Student: The site on this DUF7768 domain-containing protein mixes aromatic and aliphatic side chains with charged ones. How does a minibinder cover the greasy surface while accommodating the charges?

The target is: MESDLEKLVVIESPFKGEGYHETELNILYARACVHDSLTRGEYPYASHLFYTQDGILNDKDEKERSLGINAGISWGNLAKKTVVYQDRGISKGMEYGIKRAKEQGKEIEFRNLPNYDSFLQKAKEKVSGKDYEFKK

The starting binder is: MENYEGLTPKELFALLMKAMPKFFEAYDKLRAAKDGGEDDDDVKKEYRVSWIKAMQAMQAFLEAVKAQQ

Folding the sequences together gives this model.
Amino acid sequence: MESDLEKLVVIESPFKGEGYHETELNILYARACVHDSLTRGEYPYASHLFYTQDGILNDKDEKERSLGINAGISWGNLAKKTVVYQDRGISKGMEYGIKRAKEQGKEIEFRNLPNYDSFLQKAKEKVSGKDYEFKK
Amino acid sequence: MENYEGLTPKELFALLMKAMPKFFEAYDKLRAAKDGGEDDDDVKKEYRVSWIKAMQAMQAFLEAVKAQQ
């Protein structure tokens, strides 16, 4: 049986796009990449899903900031592998993350979502407002 | 489940994954509010609370993984 430590991975995927719409697609993509990683028996961490917006954790509570920073540092230190999902390209932020991972001696694996075309069709429908549960 | 005592890494990770849908929902609300130019304190609070809950589960998971080393 493989150890839980060996299952830890850091996910690299794009976040900020050209405008709100593309950023929404990248967020949905990151969630799909996390799901794909889970189906492979991994424990994935995608940093931009957890701390992505300044101004919400800008209040004076340094304990809250430390919680997120310490969790991300711990996961990054423990994980031996960085997985790069490249269906939507490799952004400057991803290049920086890959460089940092290489400097730390991590394994780098490049992936595509097995069902990217199906994901993209559904994601575009959701972002265009066909599903109004969120924006109503 | 706020008491993490006695749980395995796999069980703690399941708690983290259980917390994630609420966090994603709160994040989506926050993004929609900011895009509409709205400064909604209840939306911010919901995001902050769900984020803290997810991070606490994550911290417990990481500590359990470390303890196996």

Tutor: It lays two helices across the site, and we can examine their side chains round by round, comparing each variant with the best design so far, the parent. All structures and effects on binding here come from computation, with nothing measured experimentally.

Student: What does K29I do to the starting binder?

Tutor: Predicted binding is about the same. Neither lysine nor isoleucine keeps up a contact with the target here, so there seems little to gain or lose. The parent stays.

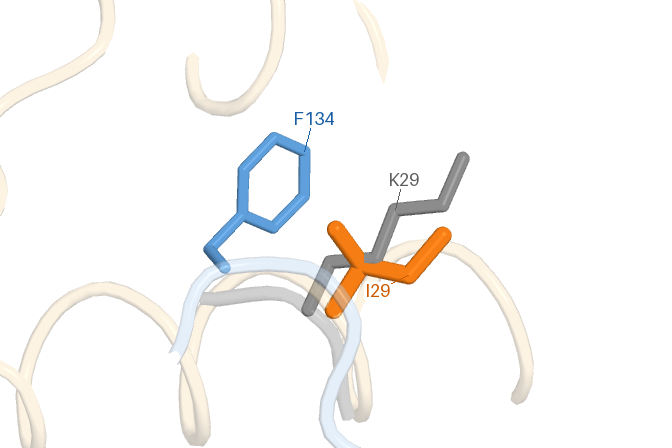
K29I near target F134, with the old side chain in gray, the new one in orange and target residues in blue. Here and below, any dashes link polar atoms that lie close in one sampled model; a bond that most other predictions lack is treated as absent in the text.

Student: What about F23M, R31G and M58F together?

Tutor: Computed binding goes down. Binder M23 keeps target F50 but loses L49, while binder F58 keeps target Y45, A71 and W75 but loses F50. Glycine at 31 gives up a salt bridge to target E24 and packing against T23 and I27, and only grazes Y20. Thinner packing is a plausible cause, though no single change can be blamed.

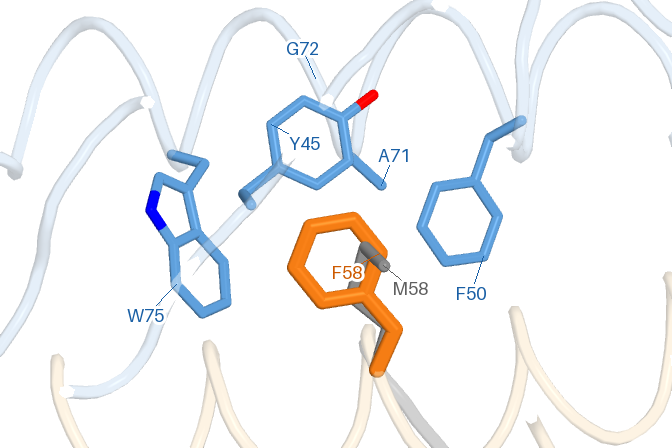
M58F among target Y45, F50, A71 and W75.

Student: And Y27R?

Tutor: Predicted binding is stronger, and this becomes the parent. The tyrosine in the first helix rests against target I27 and Q53 and hydrogen-bonds to Q53. Arginine instead forms a salt bridge with target E24. It also approaches the positive target R31, but the charge pairing appears to outweigh that repulsion.

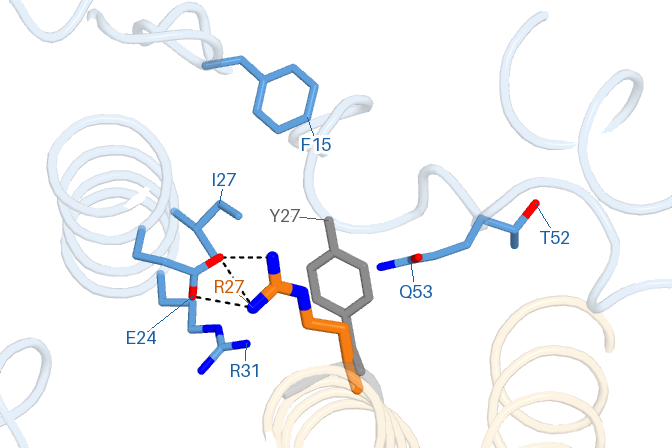
Y27R with target E24, I27, R31 and Q53.

Student: How does the round with Y47E, F61M and Q68A go?

Tutor: Predicted affinity is much lower. Glutamate at 47 preserves a hydrogen bond to the backbone of target Q53, but lies against T52 instead of I56. Methionine at 61 holds target L8 and W75 while losing Y43, and alanine at 68 drops the hydrogen bond to target D4. The salt bridge from binder R27 also disappears. Any of these losses could contribute.

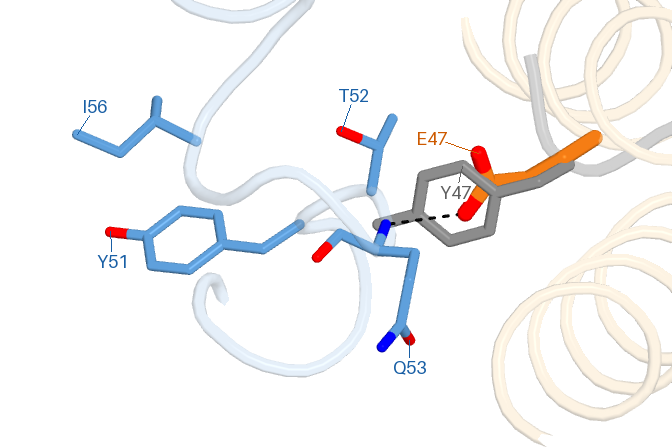
Y47E beside target Y51, T52, Q53 and I56.

Student: What happens with L16W and F24W?

Tutor: The pair is predicted to be damaging. Binder W16 adds target Y45 and F50 to the leucine's contact with W75, and binder W24 meets target R31 and L49 as the phenylalanine does. However, binder F23 loses target F50, and binder L62 loses target S74. The larger rings may disturb their neighbours' fit.

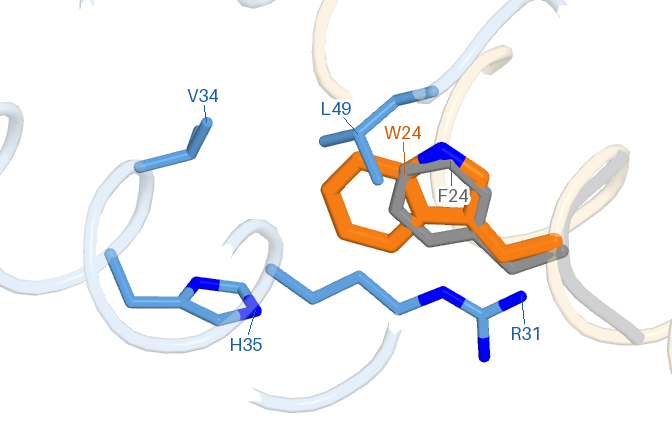
F24W with target R31, V34, H35 and L49.

Student: And Q59M, in the second helix?

Tutor: Computed binding holds roughly level, so the parent stays. Glutamine only brushes target L67, whereas methionine settles against L67, N70 and A71. Meanwhile binder L16 loses target W75, which may offset the added packing.

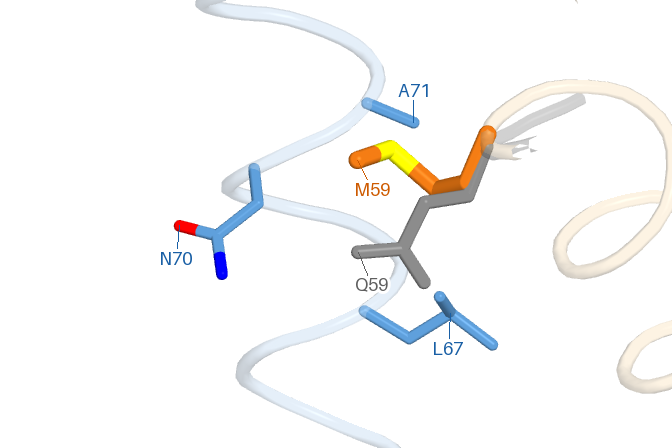
Q59M beside target L67, N70 and A71.

Student: What does F24N do?

Tutor: Predicted binding is weaker. Asparagine still touches target R31 but no longer reaches L49. Binder F23 also loses target F50, and binder R27 exchanges its salt bridge for a hydrogen bond to the backbone of target L49. In this parent, the phenylalanine seems to help position nearby side chains.

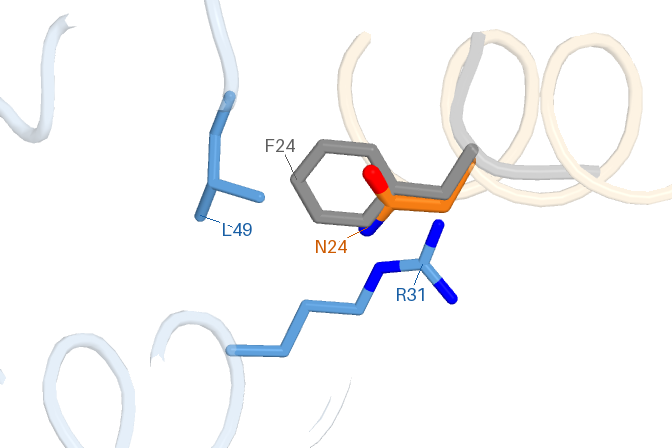
F24N with target R31 and L49.

Student: How about Q68Y?

Tutor: It lowers predicted affinity. The glutamine, near the binder's C terminus, hydrogen-bonds to target D4, while tyrosine finds no lasting contact. An amide is a good donor to a carboxylate, and losing that pairing is the likely cost.

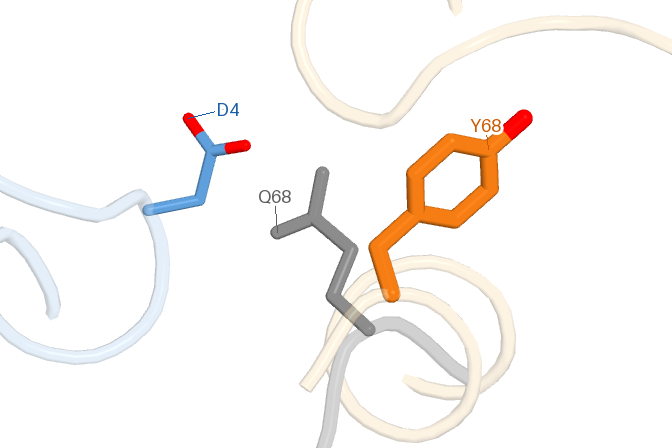
Q68Y near target D4.

Student: What comes of F24D, I52W and Q69F?

Tutor: Computed binding goes down sharply. Binder D24 makes a salt bridge with target R31 but loses L49. Binder W52 extends the isoleucine's packing on target E64 to K63 and L67, and hydrogen-bonds to E64. Position 69 stays against target L5. The salt bridge from binder R27 breaks again, which may matter, but the contacts do not readily explain so large a fall.

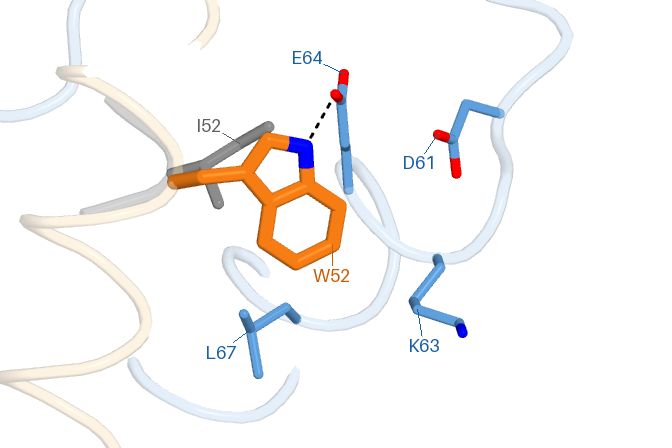
I52W with target D61, K63, E64 and L67.

Student: And L62K on its own?

Tutor: That is predicted to be severely damaging. Leucine nestles against target A71, S74 and W75. Lysine hydrogen-bonds to target S74 and the backbone of N70, but leaves A71 and W75. Those polar bonds probably cannot repay the lost hydrophobic packing and the cost of drawing a charge out of water.

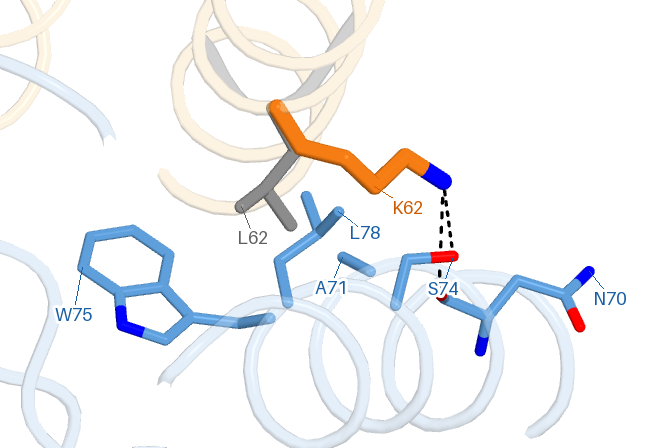
L62K among target N70, A71, S74 and W75.

Student: What about R31M with D35Y?

Tutor: Predicted affinity is higher, and both changes join Y27R in the parent. Methionine keeps the arginine's packing on target Y20, though its salt bridge to E24 is gone. Tyrosine replaces the aspartate's hydrogen bond to target Y20 with packing against Y20, H21 and D131. A ring plausibly suits that aromatic patch, but neither change is tested alone.

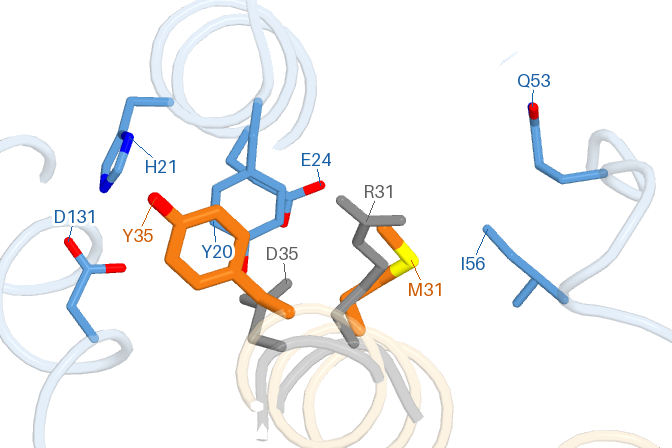
R31M and D35Y with target Y20, H21, E24 and D131.

Student: How does V65D fare on that parent?

Tutor: Predicted binding is far weaker. Valine makes a nonpolar contact with target L5. Aspartate still touches L5 and hydrogen-bonds to its backbone, but puts a negative charge beside target D4. Binder P9 and Q68 lose their interactions with D4, and binder K66 loses target L78. Repulsion probably unsettles this end of the interface.

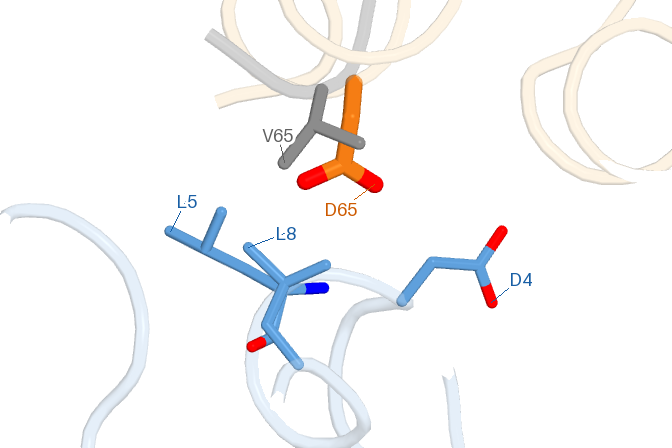
V65D beside target D4, L5 and L8.

Student: And W51R?

Tutor: It is predicted to be tolerated, with no clear gain, so tryptophan stays. The ring lies against target T52, E64 and G68 and hydrogen-bonds to the backbone of F50. Arginine instead bonds to the backbone of target E64, R65 and L67. Its hydrogen-bond donors may compensate for the missing ring.

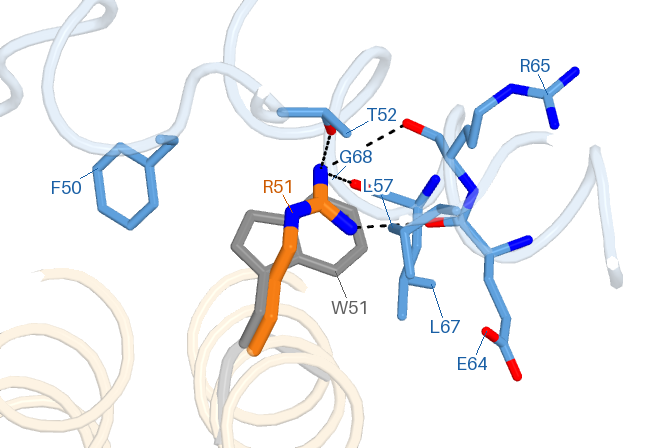
W51R among target F50, T52, E64, R65, L67 and G68.

Student: What does M55L do?

Tutor: Predicted affinity is essentially unchanged, and the parent is retained. Both side chains sit against target F50, L67 and G68, so either hydrophobic shape seems to fit. Binder L16 loses target W75 without evident cost.

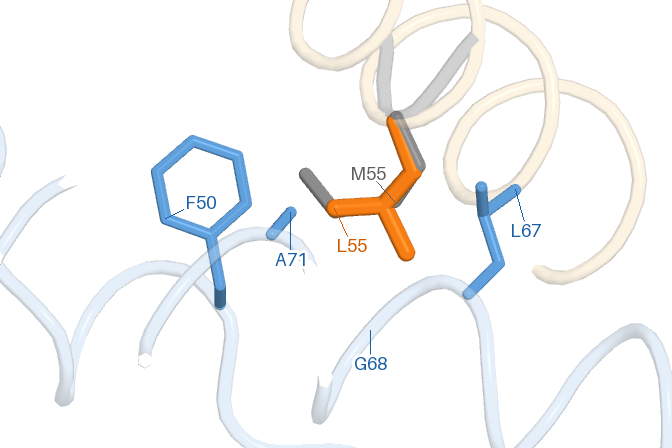
M55L with target F50, L67, G68 and A71.

Student: How about L16V, L30D and Q69N?

Tutor: Together they weaken predicted binding. The shorter valine no longer reaches target W75. Aspartate at 30 only skims target Q53 and I56, where leucine packs against I56, and position 69 keeps target L5. A carboxylate is a poor partner for isoleucine, making L30D a suspect, although this round does not isolate it.

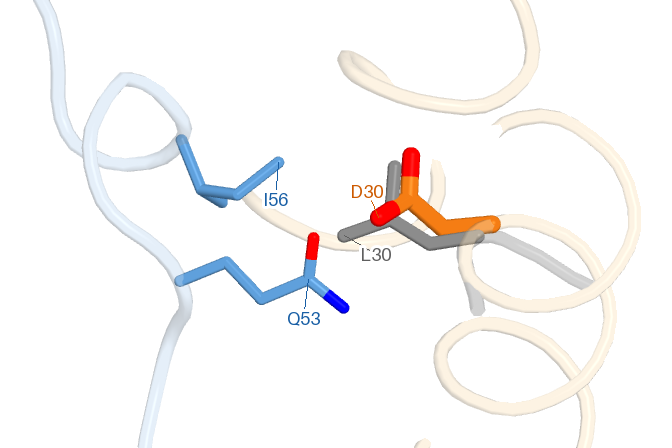
L30D near target Q53 and I56.

Student: And F13L with A32S?

Tutor: Computed binding goes down. Phenylalanine spans target L38 and Y43, while leucine reaches only Y43. Serine at 32 loses the alanine's faint touch on target Y20, and binder R27 slips off target I27. Reduced hydrophobic coverage may explain the pair's result.

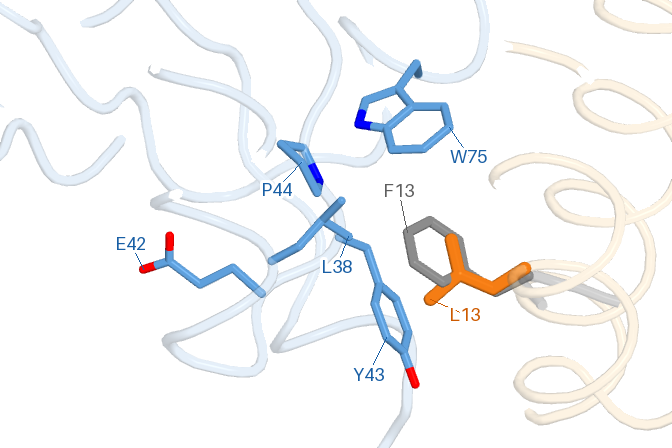
F13L among target L38, Y43, P44 and W75.

Student: What happens with P9A, F24N and M55L?

Tutor: The combination is predicted to be advantageous and becomes the parent. Alanine keeps the proline's contact with target D4, asparagine keeps target R31 but loses L49, and leucine preserves the packing on target F50, L67 and G68. Binder F13 takes over target W75 from binder L16, while binder M31 and Q68 gain packing on target E24 and D4, respectively.

Alone, F24N lowers predicted affinity in an earlier parent, and M55L is neutral. P9A is never tried alone, so the gain could come from it, from the combination or from the altered background. The contacts do not settle which.

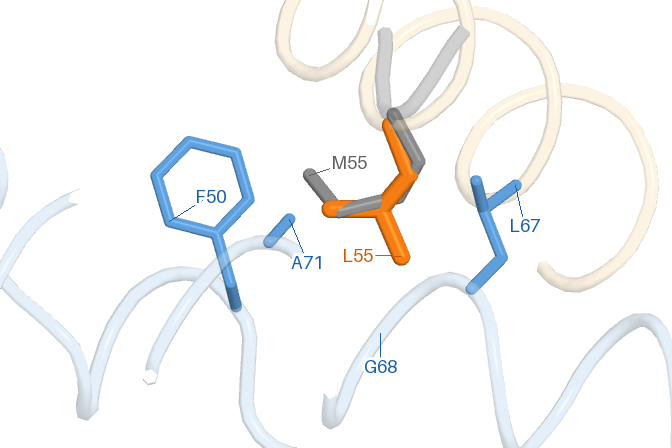
M55L beside target F50, L67, G68 and A71.

Student: Which design is best overall?

Tutor: That one, carrying P9A, F24N, Y27R, R31M, D35Y and M55L. Its predicted binding is much stronger than the starting design's.

Its sequence is: MENYEGLTAKELFALLMKAMPKFNEARDKLMAAKYGGEDDDDVKKEYRVSWIKALQAMQAFLEAVKAQQ

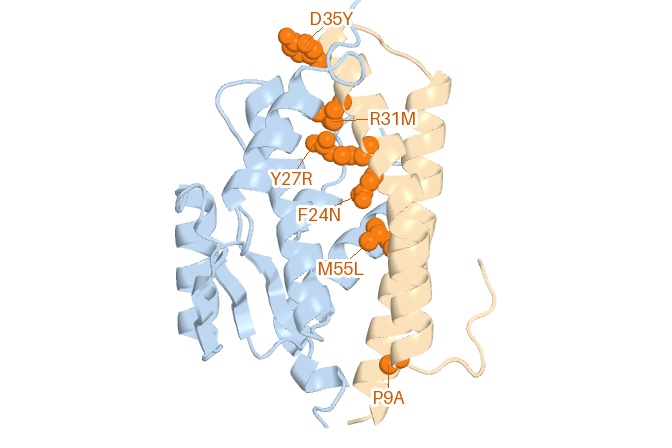
The whole final complex, with the target in pale blue, the binder in pale orange and side chains that differ from the start as orange spheres.

Student: So what does this target want from a binder?

Tutor: The predictions favor a hydrophobic core, with binder F13, M58, F61 and L62 around target W75, and binder M20, F23 and leucine or methionine at 55 against target F50. The clearest evidence is for nonpolar side chains at binder 62 and 65. Support for keeping F13, F23, L30, Y47, M58 and F61 comes only from combined changes.

Around that core, they favor arginine at 27 facing target E24, glutamine at 68 bonding to target D4, and methionine at 31 together with tyrosine at 35, the ring lying against target Y20 and H21. Binder position 51 accepts tryptophan or arginine, 29 and 59 show some latitude, and the choice at 24 seems to depend on context.

They argue against lysine facing target A71 and W75, or aspartate at binder 65 beside target D4. Nor do they reward extra bulk or new hydrogen bonds in themselves, particularly when a neighbour's packing or salt bridge is lost in exchange.